Mutating an antibody Fv against a helix-turn-helix domain protein

The target was a helix-turn-helix domain protein: MKGEDKLSFPENLARLQTERGETNYRLAKEIDVSQTSIKNWKESVCRPHPRQVKKLAKHYGVTVDVLLKSSDGQ

The starting Fv, numbered sequentially along each chain, was: VH: QVQLQQWGAGLLKPSETLSLTCGVYGESSSYYLLSWVRQPPGKRLEWIGEISNDGFTYYHPSLKSRVTISLDMSKNQFSLNLTSVTAADTAVYFCAREDLLLEPALDPWGQGTLVTVSS VL: DIQMTQSPSFVSASVGDRVTITCRASQGVDDYLAWYQQKPGKAPKLVIYAADKLQSGVPSRFSGSGSGTEFTLTISSLQPEDFATYYCQHSDDGISFGQGTKLEIK

Predicted structure:
């Protein structure tokens, strides 16, 4: 199985967080969510609300499109 | 600019299903939410729920058991179904759009549809 | 849910008056607060977004301010077309509206 179809948002979140050297605790505090929410997003247990995606994009200084990384572009 | 038009039946009997449609016209962003909002006569605006253009839905907890919001991307049409209506569901119903790439706000709004549930 | 409480519920004022409407959130909110004007039989119209930013096409006599739990909408010199009901709205964990403030001509 190619991972690209299953891992666009969770993989992008994990990569951006790793580039910053952030713990789940630090990120959760910055965007006002639980650490469990961040864990569940990275493990694809649930998807974040679109407004939470927007908070993440603002936190990392990227556009929402970069965070979602839909290769479909369609 | 984006415009919304809405349509659907405006007179219902108790226990029927309310069904409204909102068409989205004009240039649109790649990421947005469409909300349904209602206003009972003389009362405040009540948010019902929303759907993103990639199909994620979020409903007000008090209505969640009766509400379905759907998207037909091929027609750029969004629908509201509210089951088991009563007189308490009498209201003007609006659709409204939030561009997720801009600051949060509902703009534009549909023209509104009065739905009356007979007692 | 975050509850939005507006005050006053009703304002009677004259053309030329300065009018201030307050919106209080039950919890702190960021700048995710909007103000709408609604005239009878019409859909709401966006006036202010992000607490203090004026929507395109809205007269400069309208202004917004505030942060956290307290927000205001001010009309600096009331005009006849400003008589309407005004709603604040928060969008964070969903959407919440204030109960409205009806502004009538004296």
């Amino acid at each position: 199985m190619k991972g690209e179809d299953k891992l666009s948002f969770p993989e992008n979140l994990a990569r951006l967080q790793t580039e910053r050297g952030e713990t789940n605790y630090r990120l959760a505090k910055e965007i006002d969510v639980s650490q469990t929410s961040i864990k569940n997003w990275k493990e694809s247990v649930c998807r974040p609300h679109p407004r939470q995606v927007k908070k993440l994009a603002k936190h990392y200084g990227v556009t929402v499109d970069v965070l979602l990384k839909s290769s479909d572009g369609q | 600019q984006v415009q919304l038009q809405q349509w659907g039946a405006g007179l219902l009997k108790p226990s029927e299903t309310l069904s409204l449609t909102c068409g989205v016209y004009g240039e649109s962003s790649s990421y947005y939410l469409l909300s349904w909002v209602r206003q009972p006569p003389g009362k405040r605006l009540e948010w019902i729920g929303e759907i993103s253009n990639d199909g994620f839905t979020y409903y007000h907890p008090s209505l969640k058991s009766r509400v379905t919001i759907s998207l037909d991307m091929s027609k750029n049409q969004f629908s509201l179904n509210l089951t088991s209506v009563t007189a308490a569901d009498t209201a003007v119903y609006f659709c409204a759009r939030e561009d997720l790439l801009l600051e949060p706000a509902l703009d534009p709004w549909g023209q509104g549809t009065l739905v009356t549930v007979s007692s | 849910d975050i509850q939005m409480t507006q005050s006053p519920s009703f304002v009677s004022a004259s053309v030329g008056d300065r009018v201030t409407i307050t919106c209080r959130a039950s919890q702190g909110v960021d700048d995710y607060l909007a103000w709408y004007q609604q005239k009878p039989g019409k859909a709401p119209k966006l006036v202010i977004y992000a607490a203090d930013k004026l929507q395109s096409g809205v007269p400069s006599r309208f202004s917004g301010s505030g942060s956290g739990t307290e927000f205001t909408l001010t009309i600096s010199s009331l005009q006849p077309e400003d008589f309407a009901t005004y709603y604040c709205q928060h969008s964070d964990d969903g959407i919440s509206f204030g109960q409205g403030t009806k502004l009538e001509i004296k």

All structures and effects on binding described here were computed, and none was measured in a laboratory.

The first round tried heavy E98I/D99S, and predicted affinity fell far below that of the starting design. Heavy E98, in CDR-H3, had formed a salt bridge with target R51, while heavy D99 had only grazed target K54. The variant could not be placed reliably on the target. Isoleucine cannot pair with arginine's charge, which made the lost bridge the likelier cause, though the two mutations were not separated.

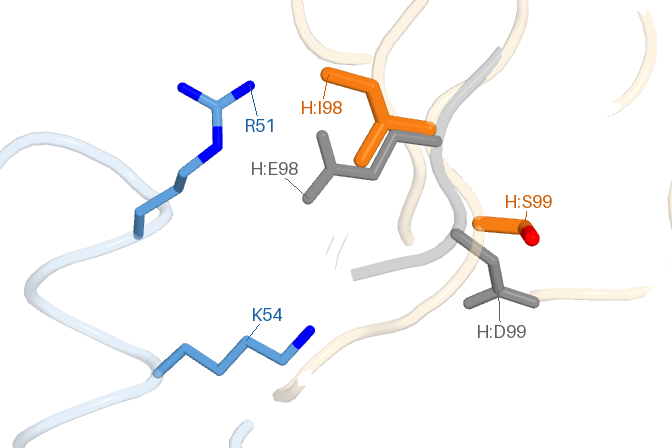
Heavy E98I/D99S overlaid on the earlier pose near target R51 and K54, with old side chains gray, new ones orange and target residues blue. Only one of the repeated predictions is pictured each time, with dashes for its possible hydrogen bonds; the text goes by what most predictions agree on, which may be fewer bonds.

Heavy F56T/E98N came next and was predicted to be severely damaging. Heavy F56, in CDR-H2, had rested against target R47, and threonine offered much less surface. Asparagine at heavy 98 was polar, but shorter than glutamate and uncharged. No dependable pose emerged, and either change could have contributed.

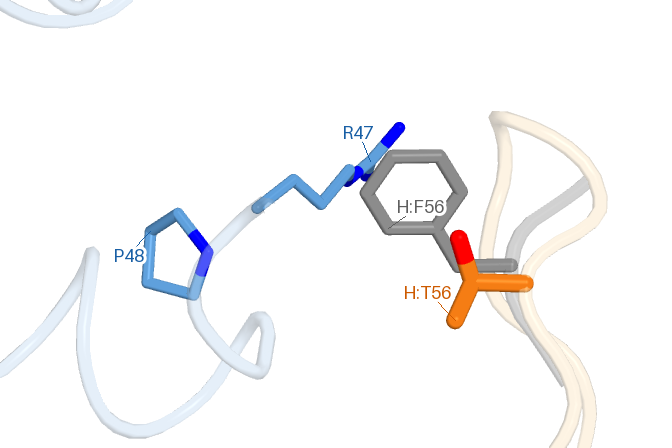
Heavy F56T overlaid on the earlier pose, with target R47 and P48.

With heavy L33Y/D99P, predicted affinity dropped steeply. Heavy L33, in CDR-H1, had packed against target P50 and R51, and the variant had no trustworthy placement. Tyrosine may have been too bulky for that spot, or proline may have bent CDR-H3 out of shape.

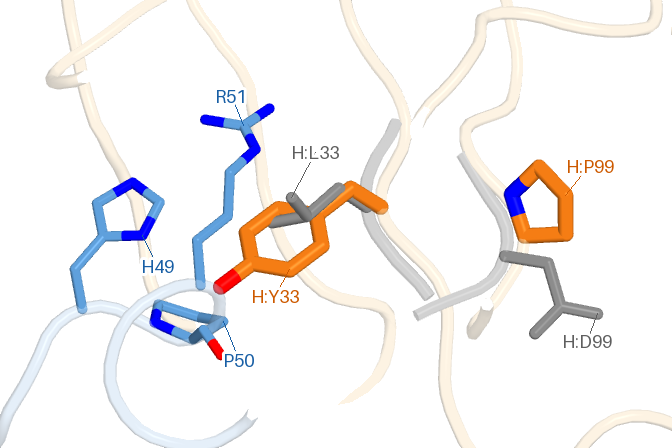
Heavy L33Y/D99P overlaid on the earlier pose, with target H49, P50 and R51.

Heavy L102T was predicted to be tolerated, with no real gain, so the starting design remained the incumbent, the best so far. Both leucine and threonine at this CDR-H3 position hydrogen-bonded to target K54 through the backbone. A main-chain bond can survive a side-chain swap, which probably explained the indifference.

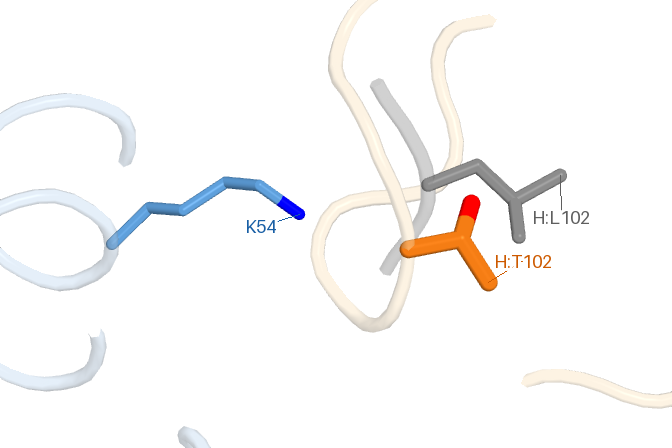
Heavy L102T beside target K54.

Light Y32E raised predicted affinity and became the incumbent. The CDR-L1 tyrosine had lain against target K55, whereas the glutamate made no lasting contact, and the salt bridge from light D92 to target K55 also disappeared. These contacts did not explain the gain. Negative charge may simply have suited a helix carrying target K54, K55 and K58.

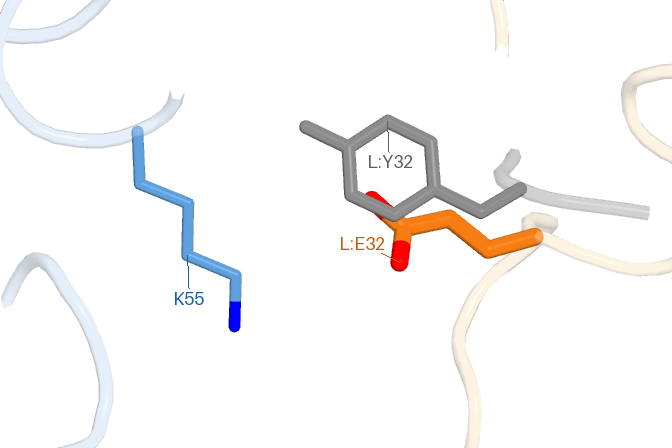
Light Y32E beside target K55.

Heavy E103M scored below the new incumbent. The CDR-H3 glutamate had only brushed target K54, and methionine found no stable partner. Heavy E98 and L100 gained contacts with target K54, but heavy L102 lost its backbone bond to it. Heavy Y58 also came off target H49, and light S91 off target R51. Removing an acid near the lysines may have shifted the whole fit.

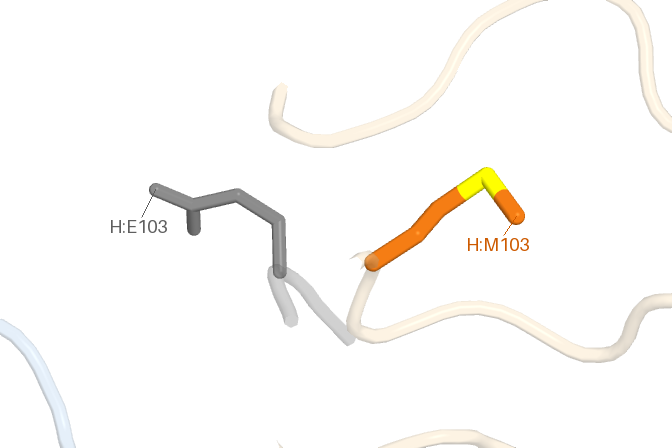
Heavy E103M, with the old binder overlaid on the new pose and no target residue near enough to draw.

Pairing heavy Y58L with light G94E lowered predicted affinity. Leucine in CDR-H2 still packed on target H49, as tyrosine had. Light G94, in CDR-L3, had just reached target R51, but glutamate held no contact. Despite new contacts from CDR-H3, the backbone bonds from heavy L102 to target K54 and from light D93 to target H49 were lost. Giving up the aromatic ring or glycine's flexibility could have been responsible.

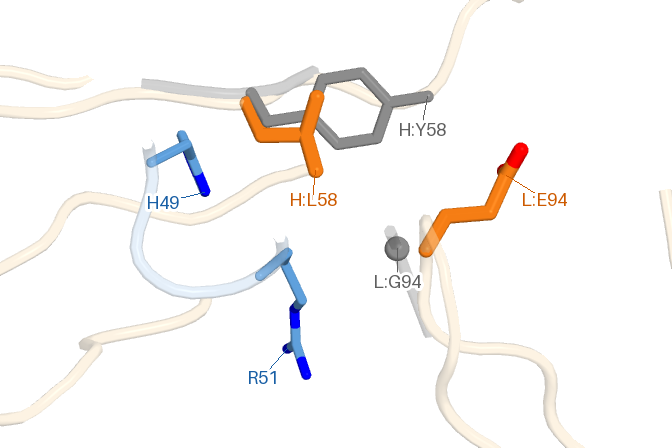
Heavy Y58L/light G94E near target H49 and R51, with the old binder overlaid on the new pose.

Heavy E50D, in CDR-H2, was predicted to be damaging. Aspartate kept glutamate's hydrogen bond to target H49 and its salt bridge with target R51. Around it, heavy F56 lost its packing on target H49 and P50, and light D93 its backbone bond to target R51, although other contacts formed, including a bridge from light D31 to target K58. Reaching the same partners with a shorter side chain perhaps pulled the neighbours out of position.

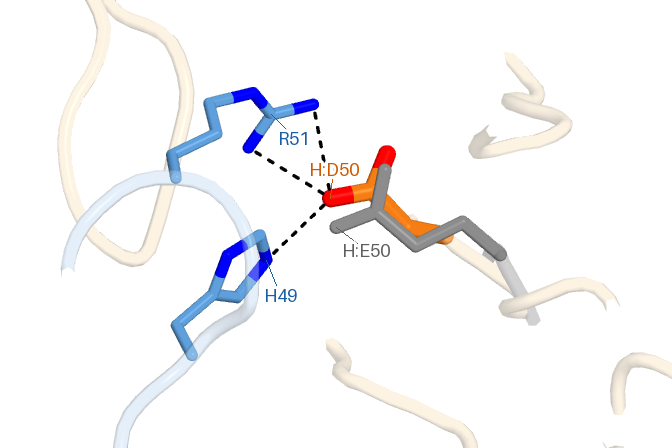
Heavy E50D with target H49 and R51.

Heavy L102D/P104Q left predicted affinity about level and was not kept. Aspartate preserved the backbone bond to target K54, and glutamine, like proline, only skimmed that lysine. New contacts elsewhere, including a hydrogen bond from heavy Y31 to target R47, brought no net benefit. Heavy 102 again seemed to contribute mainly through its main chain.

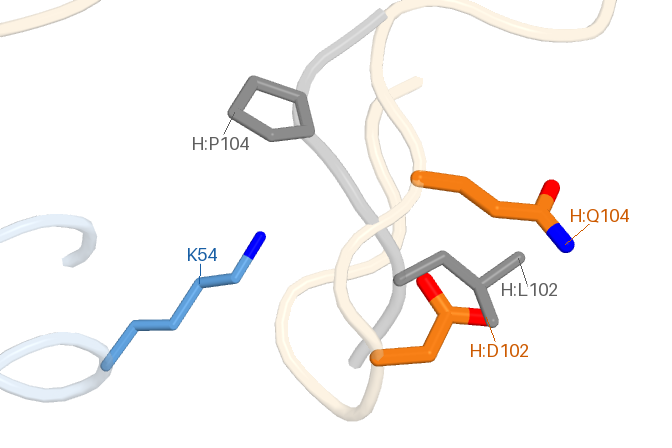
Heavy L102D/P104Q beside target K54.

Heavy F56R/light D93T was predicted to be advantageous and took over as incumbent. Phenylalanine had covered the target loop from R47 to P50. Arginine still packed on target R47, despite their like charges, and hydrogen-bonded to the backbone of target P48. In CDR-L3, threonine exchanged aspartate's backbone bonds to target H49 and R51 for packing on target H49 and Q52. Heavy Y58 also settled onto target P50, and light I95 onto target R51. The closer packing may have helped, but neither mutation could be credited alone.

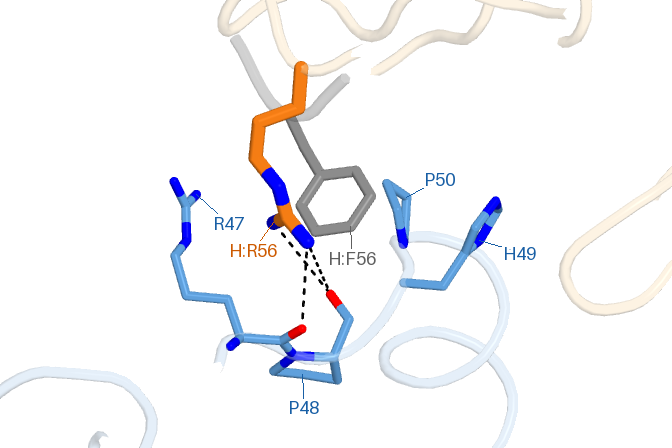
Heavy F56R with target R47, P48, H49 and P50.

Heavy L102E/light D92K scored far below the incumbent. The original residues had made backbone bonds, heavy L102 to target K54 and light D92, in CDR-L3, to target R51. The variant yielded no reliable pose. Since heavy 102 had already accepted an acid, suspicion fell on the lysine, which would bring positive charge near target R51 and K55.

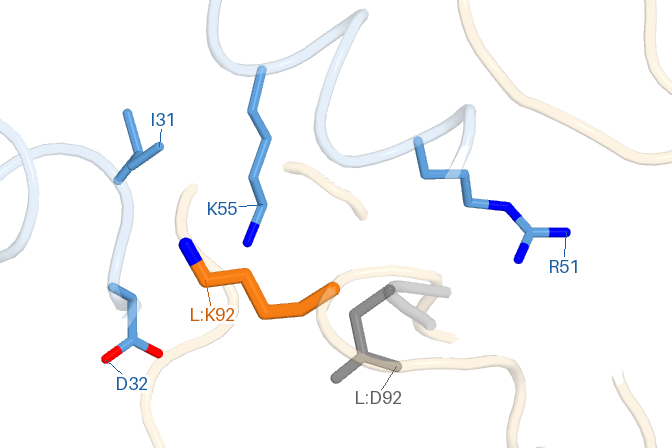
Light D92K overlaid on the earlier pose, with target I31, D32, R51 and K55.

Predicted affinity fell with light E32D/T93N. Glutamate had lightly touched target K55, and the shorter aspartate made no persistent contact. Asparagine kept threonine's packing on target H49 and added a backbone bond to it, but no longer packed on target Q52. The extra bond apparently did not make up for the lost reach or packing.

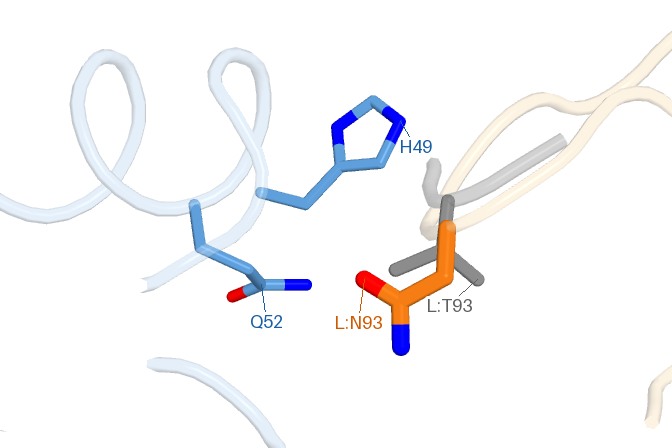
Light T93N with target H49 and Q52.

Heavy E98L, tried alone, sharply reduced predicted affinity. Glutamate had been bridging to target R51, and with leucine no credible pose was found. This isolated what the first two rounds had suggested, that heavy 98 was critical. A hydrophobic side chain there probably left the arginine's charge poorly compensated.

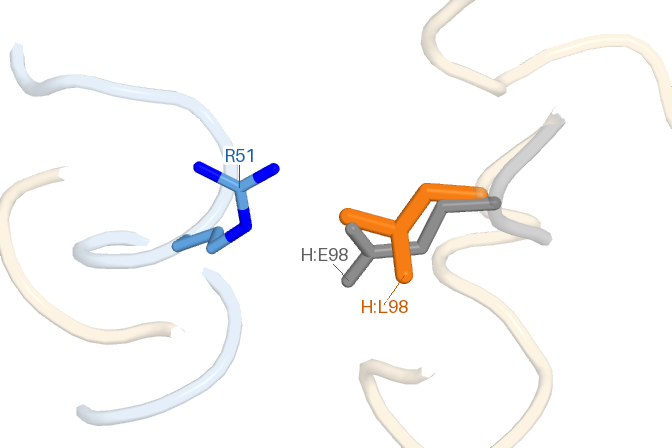
Heavy E98L overlaid on the earlier pose, with target R51.

Heavy S52D/L101E scored above the incumbent and replaced it. In CDR-H2, serine had hardly met target P50, whereas aspartate packed against it. In CDR-H3, leucine had grazed target K54 and V64, and glutamate grazed only the lysine. Heavy Y31 gained packing on target V53. Neither acid formed a salt bridge, so the benefit may have come from snugger packing or general attraction to this basic surface.

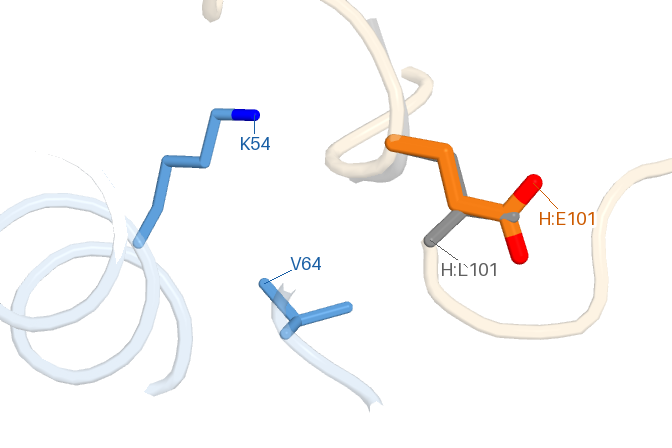
Heavy L101E with target K54 and V64.

Heavy L33Q/light D92Y was predicted to be highly damaging, and the variant could not be positioned with confidence. Glutamine put a polar group where leucine had packed on target P50 and R51. Tyrosine put a large neutral ring in place of the aspartate whose backbone had bonded to target R51. Either could plausibly have disrupted the fit around that arginine.

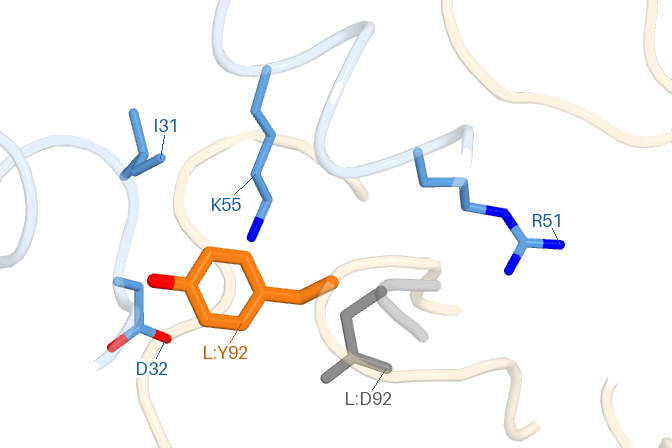
Light D92Y overlaid on the earlier pose, with target I31, D32, R51 and K55.

Heavy E98Q/A105R lowered predicted affinity. Glutamine replaced the salt bridge to target R51 with a hydrogen bond, and heavy 105 had no regular target contact before or after. Light T93 gained a backbone bond to target H49, while heavy Y31 left target V53. Glutamine's matching length and polarity probably preserved the pose that isoleucine, asparagine and leucine variants had lost. The missing charge likely carried a cost, though the added arginine could have too.

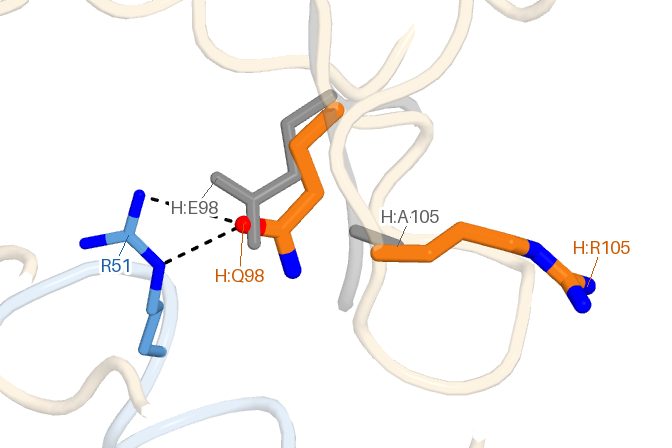
Heavy E98Q/A105R with target R51.

The best design overall carried heavy S52D/F56R/L101E and light Y32E/D93T. It scored far above the start in the predictions, with a moderately confident interface. Its sequence was: VH: QVQLQQWGAGLLKPSETLSLTCGVYGESSSYYLLSWVRQPPGKRLEWIGEIDNDGRTYYHPSLKSRVTISLDMSKNQFSLNLTSVTAADTAVYFCAREDLELEPALDPWGQGTLVTVSS VL: DIQMTQSPSFVSASVGDRVTITCRASQGVDDELAWYQQKPGKAPKLVIYAADKLQSGVPSRFSGSGSGTEFTLTISSLQPEDFATYYCQHSDTGISFGQGTKLEIK

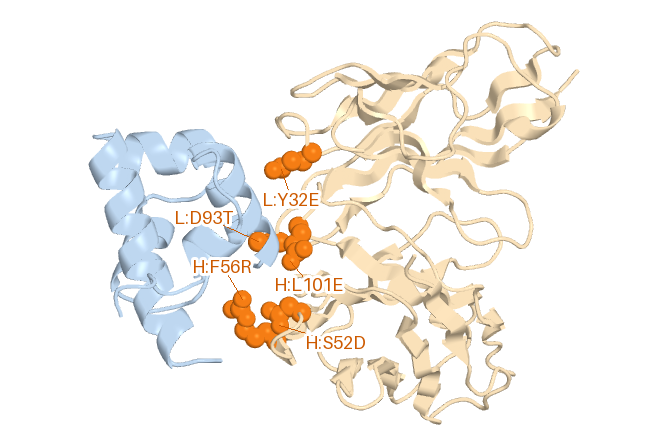
The final complex, with the target pale blue, the binder pale orange and side chains that differ from the start as orange spheres.

The predictions favored, above all, a binder built around target R51. Glutamates at heavy 98 and heavy 50 bridged to it, with the latter also bonding to target H49, while light S91 and I95 packed against it. Beside this, target P50 suited hydrophobic and aromatic partners, namely heavy Y31, L33, Y58 and L100, and heavy Y31 extended onto target V53, V64 and L68.

At the edges, the predictions favored acids facing basic residues. Heavy D54 paired with target R47, heavy E103 and light D31 paired with target K58, and light E32 finally lay against target K55. Target K54 was held by the backbone of heavy L100 and L102, and the side chain at heavy 102 had some freedom. Heavy R56 and light T93, favored as a pair, covered the target's R47 to Q52 stretch.

The predictions argued against removing the charge at heavy 98, shortening heavy E50, or replacing heavy E103 with methionine. Substituting heavy L33 or light D92 also looked risky, although those mutations were only tried alongside others.